Substitutions in a minibinder against a putative acetyltransferase

The target was a putative acetyltransferase from Actinomycetes.

Target sequence: MVRLRANSPTSPKSPHSSVHGLSFQHYTAAEARHIRDEVETIFRDSYTEAIESGEEFETPEAFMHRFDAYTDPNRPPGFELITARQADEPIGQTWGWPLTSETQWWTGLQLDVGDAVAFTAENGSRTFALSEIMVRTDFTGRGVAHALHNELLSGRREQRATLLVRPDNERAYRRYVRWGWSRAGILRPAWPDAPQFDVLILDL

Starting binder sequence: MSELERLLEQKRRLKIAFFEKRAQYFAKADSISDGEEIERLKESFARYLEGYAKEYYALKRQIEEAIKRLLQ

The two are predicted to dock like this:
């Protein structure tokens, strides 16, 4: 999956003091479909400059196609979306899903060390894929992304989490390393002009 | 609509269609447990991807040529 670029936060303060007054709402795939417009609004407000620049950045239309595909009620259960809210205003979101035994998530993996067959074995309860994490531009630099990350992952029962990050997204990458993620390899999608990703793992 | 504007719109529509097809492929693959069925899905997506790549690079070249004509 394509990992979207994190927005540009300023200097964060202590996570404890920065997250005061946040509330979180948890959504299944079916429930998340009912807040589709809110999901799009958070995306647009998190990436306003990238969208407006005309860069090779994912359009809101394409982003919402991915959202629709992954919230399809015919998919296996386990999709989880969380919104972060301040005074009931949605200010950020994150979501992911468990990798099934038939997952294509690992297609194109080049593992740094070890046996790729053993590393990529999935049974529906081994790996949770963190797909998206974003914070509206006006609310960056306050620890909201870390709070979303922890809210999503603290309740998971999988043995590990994984995400894809572009190596040139230095700000997001440094945060993931600071949060305990480590690089396991690279992932090279086969389509034209696809970005190359680093594959990160977090033991849960 | 100018030639360049028409080509840029074609590329935009091609990419949106690709993103939708890719998302459908990855999301649907998660729901398939039958080995023959998943292999058929993989082959179908691979054929689609070959066609997409040909169209993508043809449009990219046409856009580059149109830009060069505007800069003359």
């Amino acid at each position: 999956m394509v990992r979207l670029r994190a927005n540009s936060p300023t200097s964060p303060k202590s996570p404890h003091s920065s997250v005061h007054g946040l509330s979180f709402q948890h959504y299944t795939a079916a429930e998340a479909r009912h807040i589709r417009d809110e999901v799009e609004t958070i995306f647009r407000d998190s990436y306003t400059e990238a969208i407006e620049s005309g860069e090779e950045f994912e359009t809101p239309e394409a982003f919402m196609h991915r959202f629709d595909a992954y919230t399809d009620p015919n998919r296996p259960p386990g999709f989880e979306l969380i919104t972060a809210r301040q005074a009931d205003e949605p200010i950020g979101q994150t979501w992911g899903w468990p990798l099934t035994s038939e997952t294509q998530w690992w297609t194109g993996l080049q593992l740094d060390v070890g046996d790729a067959v053993a590393f990529t074995a999935e049974n529906g309860s081994r790996t949770f894929a963190l797909s998206e994490i974003m914070v509206r531009t006006d609310f960056t630099g306050r620890g909201v992304a870390h709070a979303l990350h922890n809210e999503l992952l603290s309740g998971r029962r999988e043995q590990r989490a994984t995400l894809l990050v572009r190596p040139d997204n230095e700000r997001a990458y440094r945060r993931y390393v600071r949060w305990g993620w480590s690089r396991a390899g690279i992932l090279r999608p086969a389509w034209p002009d696809a970005p190359q990703f680093d594959v990160l793992i977090l033991d849960l | 609509m100018s030639e360049l504007e028409r080509l840029l719109e074609q590329k935009r529509r091609l990419k949106i269609a690709f993103f939708e097809k890719r998302a459908q492929y990855f999301a649907k693959a998660d729901s398939i447990s039958d080995g023959e069925e998943i292999e058929r899905l993989k082959e179908s997506f691979a054929r689609y991807l070959e066609g997409y790549a040909k169209e993508y690079y043809a449009l990219k070249r046409q856009i580059e040529e149109a830009i060069k004509r505007l800069l003359q």

Binding was never measured; all structures and outcomes here were computed predictions.

1. The first trial changed binder Ala23 to Met and Tyr56 to Phe. Ala23, on helix 1, lay against target Arg66; Tyr56, on helix 2, touched target Pro192 and hydrogen-bonded to Asp193. The variant was predicted to be strongly affinity-lowering. It could not be placed reliably, perhaps through crowding by methionine or loss of the tyrosine hydroxyl. The starting design remained the parent, the best design so far, on which each trial was built.

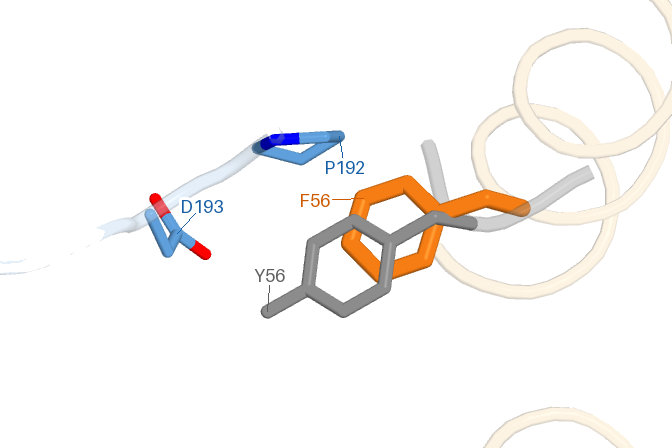
Binder Tyr56 to Phe, overlaid on the parent's pose near target Pro192 and Asp193, with the old side chain gray, the new one orange and target residues blue. Throughout, dashed lines are the polar contacts of just the one model drawn; the text goes by what most predictions agree on, which may be fewer bonds.

2. Binder Ser31, which hydrogen-bonded to the backbone of target Asn74, was changed to Asp. Relative to the parent, this was predicted to be highly detrimental to binding. No dependable complex emerged. A carboxylate cannot donate a hydrogen bond as serine can, which may have mattered.

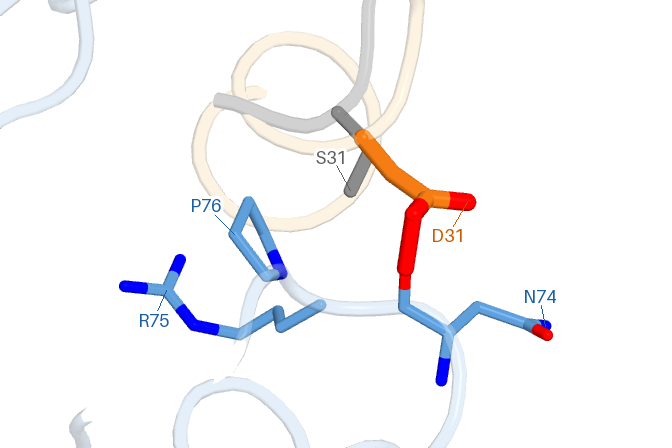
Binder Ser31 to Asp, with target Asn74, Arg75 and Pro76.

3. Binder Arg22 to Pro, Ser33 to Asp and Lys42 to Ala came together. Arg22 rested on target Trp191, while the other two grazed target Glu102 and Gln104, respectively. Set against the parent, the variant's modelled binding was far inferior. Its placement was uncertain; proline plausibly disrupted helix 1, though it was not tested alone.

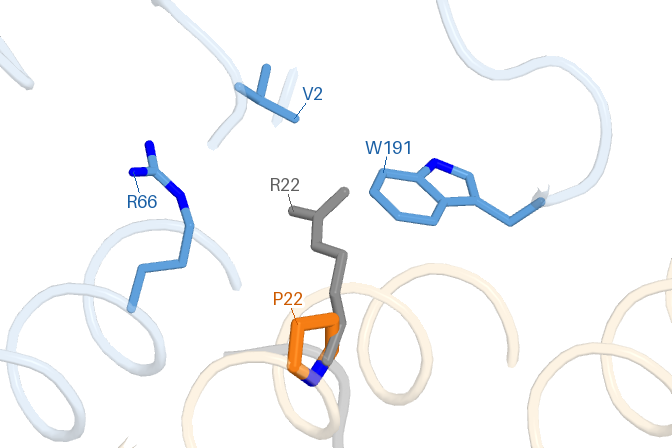
Binder Arg22 to Pro, overlaid on the parent's pose, with target Val2, Arg66 and Trp191.

4. Binder Leu49 to Val shortened a helix 2 side chain that touched target Trp191. With this substitution, binding was expected to decrease sharply from the parent's. No convincing arrangement was found, possibly because valine fell short of the indole ring or suited the helix less well.

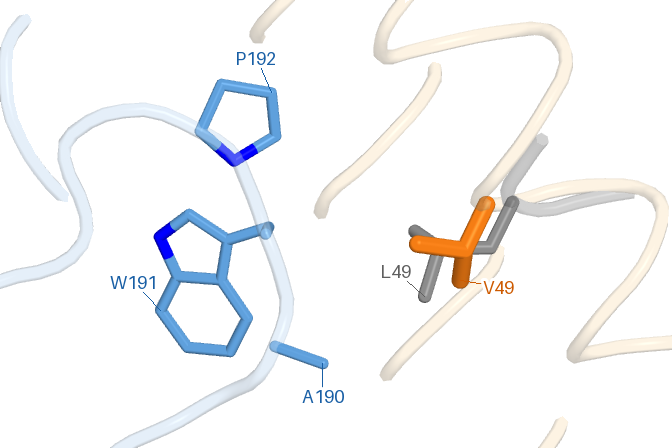
Binder Leu49 to Val, with target Ala190, Trp191 and Pro192.

5. Binder Phe18 to Tyr was paired with Lys60 to Tyr. Phe18 leaned on target Trp191, and Lys60 formed a salt bridge with target Asp193. So edited, the binder was predicted to bind much less strongly. Its contacts were unresolved; burying a hydroxyl or losing the charge pair could each have been costly.

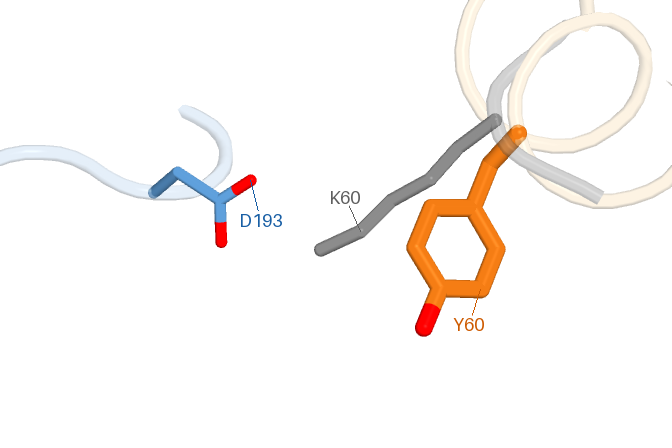
Binder Lys60 to Tyr, overlaid on the parent's pose, with target Asp193.

6. Binder Gln24, on helix 1 and only brushing target Ala69, was changed to Asp. The prediction marked this variant as strongly affinity-enhancing, and it became the parent. Asp24 lay against target His65 and hydrogen-bonded to it, suggesting that a short carboxylate suited the imidazole. Binder Glu20 also gained a backbone hydrogen bond to that histidine, and binder Asp30 gained packing and a hydrogen bond with target Thr100.

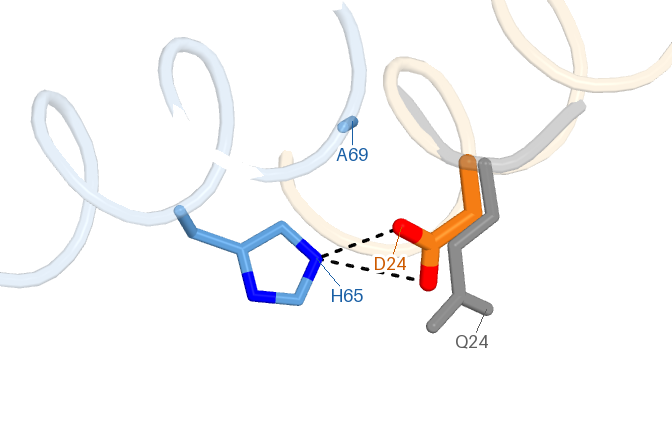
Binder Gln24 to Asp, with target His65 and Ala69.

7. Binder Ala27 to Gln accompanied Ser31 to Met. Ala27 nestled against target Ala69 and Tyr70, with a backbone hydrogen bond to Arg75; Ser31 bonded to the backbone of target Asn74. The pair was computed to be very detrimental to binding relative to the parent. No trustworthy placement resulted, perhaps because these positions lacked room for long side chains.

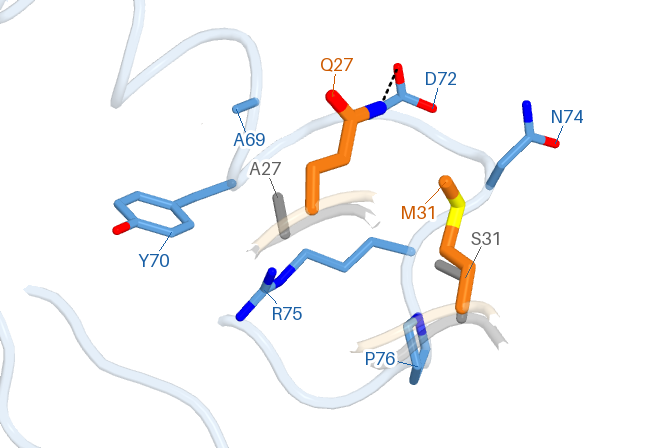
Binder Ala27 to Gln and Ser31 to Met, with target Ala69, Tyr70, Asn74 and Arg75.

8. This trial changed binder Arg22 to Phe and Ala29 to Ile. Arg22 touched target Trp191 and Met1, hydrogen-bonding to the latter's backbone; Ala29 scarcely reached target Glu102 and Gln104. Compared with the parent, predicted binding was superior, and both substitutions were carried forward. Phe22 still met target Trp191, and Ile29 now pressed on target Gln104. Binder Arg12, Lys15 and Ile16 gained packing against target Glu56, while binder Asp24 lost its packing on target His65. Added nonpolar contact may have helped, but neither substitution was isolated.

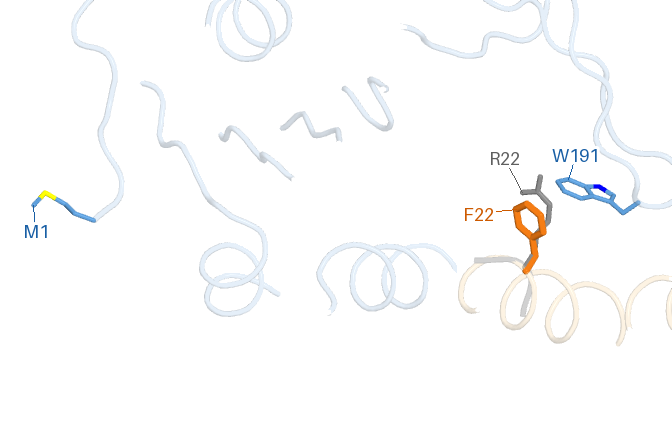
Binder Arg22 to Phe, with target Met1 and Trp191.

9. Binder Ile29, lying against target Gln104, was changed to Leu. Binding was then expected to fall far below the parent's. Leucine still touched that glutamine, but binder Tyr25 lost both its hydrogen bond and its packing there. The branching at position 29 apparently mattered to its neighbour one turn away.

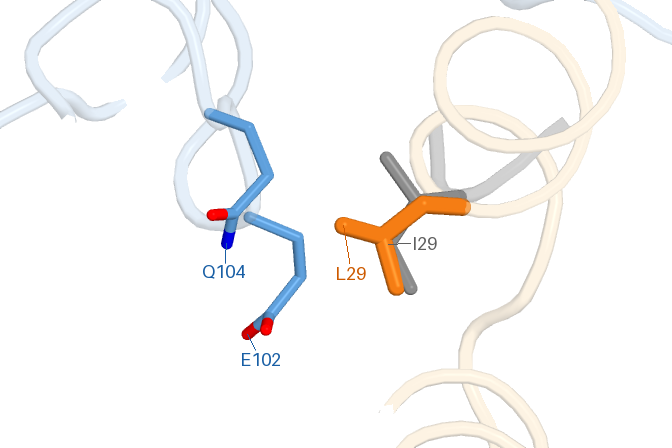
Binder Ile29 to Leu, with target Glu102 and Gln104.

10. Binder Asp24 to Gln was combined with Lys42 to Gln. Asp24 hydrogen-bonded to target His65, and Lys42, on helix 2, formed a salt bridge with target Glu102. With these substitutions, the binder was predicted to bind far more weakly. Both interactions vanished, as did binder Glu20's backbone bond to target His65, binder Tyr25's bond to target Gln104 and binder Asp30's packing on target Arg75. Trial 6 suggested that losing aspartate explained at least part of the drop.

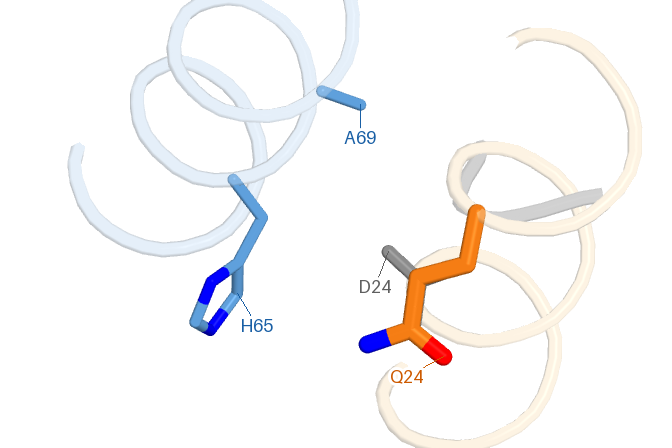
Binder Asp24 to Gln, with target His65 and Ala69.

11. Binder Ile29 to Arg came with Asp30 to Tyr. Ile29 touched target Gln104; Asp30 sat against target Arg75, Pro76 and Thr100, salt-bridging the arginine and hydrogen-bonding to the threonine. The variant was classed in the predictions as strongly affinity-lowering. Its position was unsettled, and removing a well-paired carboxylate was one plausible cause.

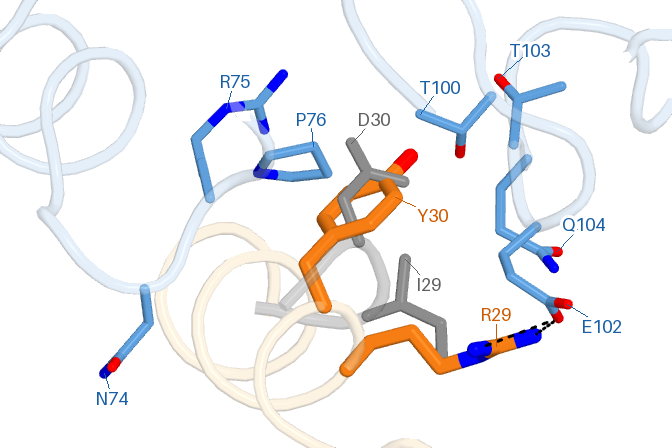
Binder Ile29 to Arg and Asp30 to Tyr, with target Arg75, Pro76, Thr100 and Gln104.

12. Binder Phe22, resting on target Trp191, was changed to Val. Modelling indicated that this was highly detrimental to binding relative to the parent. No reliable complex was obtained. Valine probably lacked the reach that let both phenylalanine and arginine cover the indole.

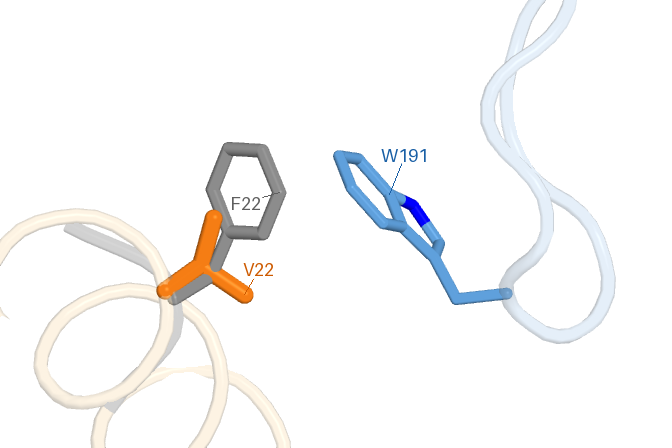
Binder Phe22 to Val, with target Trp191.

13. Binder Asp24 to Tyr and Ser31 to Tyr replaced the hydrogen-bond partners of target His65 and the target Asn74 backbone, respectively. Set beside the parent, the variant showed far inferior computed binding. New contacts could not be assigned, but either ring may have been too bulky to preserve a short polar link.

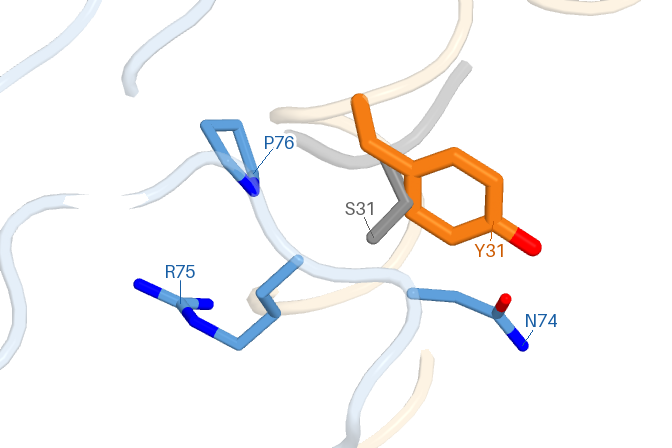
Binder Ser31 to Tyr, with target Asn74, Arg75 and Pro76.

14. Binder Phe22 to Val and Ile29 to Lys altered side chains touching target Trp191 and Gln104, respectively. Once both were made, binding was expected to decrease steeply relative to the parent. The binder had no clear placement. Valine alone had done likewise, so lysine's share remained unknown.

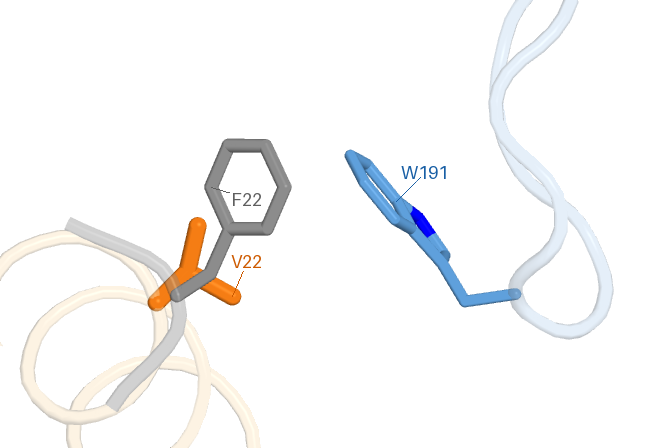
Binder Phe22 to Val, beside target Trp191.

15. Binder Ile16, on helix 1 against target Glu56, was changed to Tyr. Edited this way, the binder was predicted to hold the target much less strongly. Tyr16 met target Thr59, and binder Phe26 reached target Trp97. However, binder Tyr25 and Ser31 lost their hydrogen bonds, and binder Asp30 its packing on target Thr100. The larger ring may have shifted the whole helix.

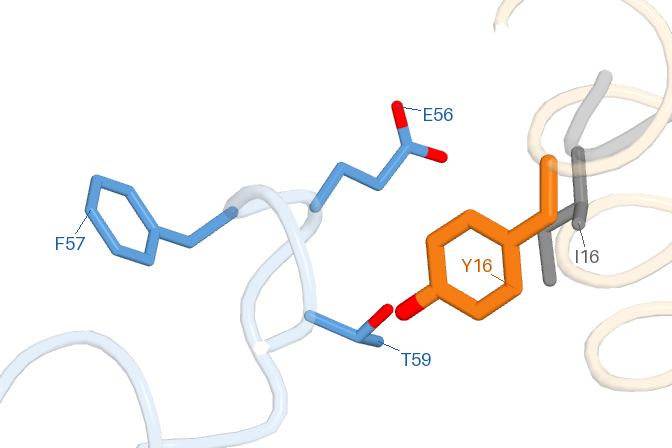
Binder Ile16 to Tyr, with target Glu56, Phe57 and Thr59.

16. Binder Glu20 to Lys, Phe22 to Arg and Phe26 to Met came together. Glu20 contacted target His65, Phe22 target Trp191, and Phe26 target Tyr70, Gln104 and Trp105. The variant was predicted to be affinity-enhancing and became the parent. Lys20 kept the histidine contacts and added a salt bridge to target Glu61, Arg22 lay on target Trp191, and Met26 retained only target Gln104. Binder Ile16 gained packing on target Thr59 and Glu61, and binder Asp24 on target His65, while binder Ala27 lost packing on target Arg75. Reversing a charge near an acidic residue plausibly helped, though the effects were not separated.

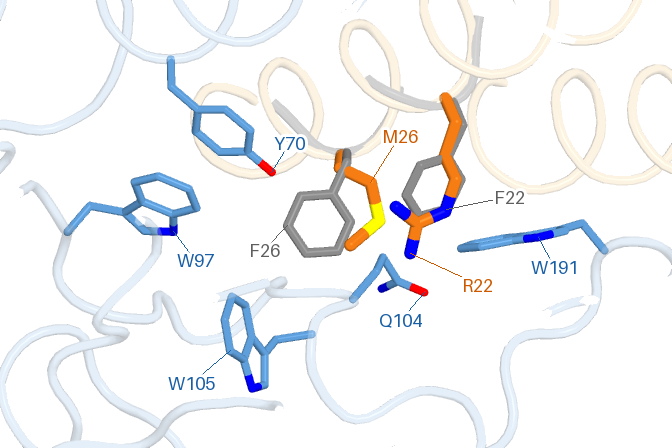
Binder Phe26 to Met and Phe22 to Arg, with target Tyr70, Trp97, Gln104, Trp105 and Trp191.

17. This trial changed binder Ile29 to Leu, Ile38 to Lys and Tyr56 to Gln. The isoleucines touched target Gln104 and Glu102, respectively; Tyr56 lay on target Pro192 and hydrogen-bonded to Asp193. Relative to the parent, the set was expected to be very detrimental to binding. No dependable structure emerged. Leu29 had already fared poorly alone, and losing the ring against the proline may have added to the cost.

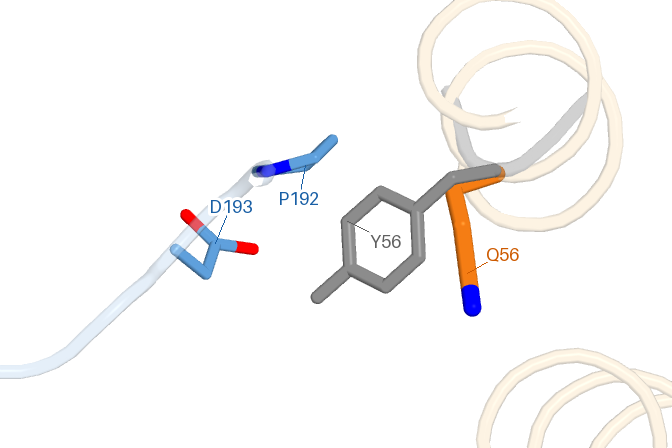
Binder Tyr56 to Gln, overlaid on the parent's pose, with target Pro192 and Asp193.

The best design overall came from trial 16. It carried Glu20 to Lys, Gln24 to Asp, Phe26 to Met and Ala29 to Ile, with Arg22 restored. Its interface was confidently modelled, and its predicted binding ranked far above the start's.

Final binder sequence: MSELERLLEQKRRLKIAFFKKRADYMAKIDSISDGEEIERLKESFARYLEGYAKEYYALKRQIEEAIKRLLQ

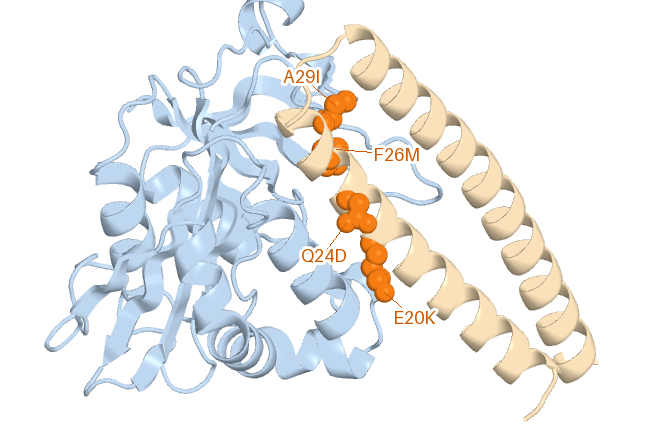
The final complex, with the target pale blue, the binder pale orange and side chains that differ from the start as orange spheres.

Along binder helix 1, the predictions favored short polar side chains: Asp24 for target His65, Ser31 for the target Asn74 backbone and, less directly tested, Asp30 for target Arg75 and Thr100. They favored isoleucine at binder positions 16 and 29, the latter joining binder Tyr25 at target Gln104. Binder Lys15 and Lys20 complemented target Glu56 and Glu61, although neither was tested alone.

Around target Trp191, the favored designs placed binder Phe18, Phe19, Leu49 and a long or aromatic residue at 22. Helix 2 covered target Pro192 with binder Tyr52, Ala53, Tyr56 and Tyr57, and met target Asp193 with binder Tyr56 and Lys60.

The predictions argued against valine at binder positions 22 and 49, tyrosine at 16, leucine at 29 and aspartate at 31. Combined substitutions also cautioned, less conclusively, against proline within helix 1, enlarging binder Ala23, Ala27 or Ser31, and replacing binder Tyr56.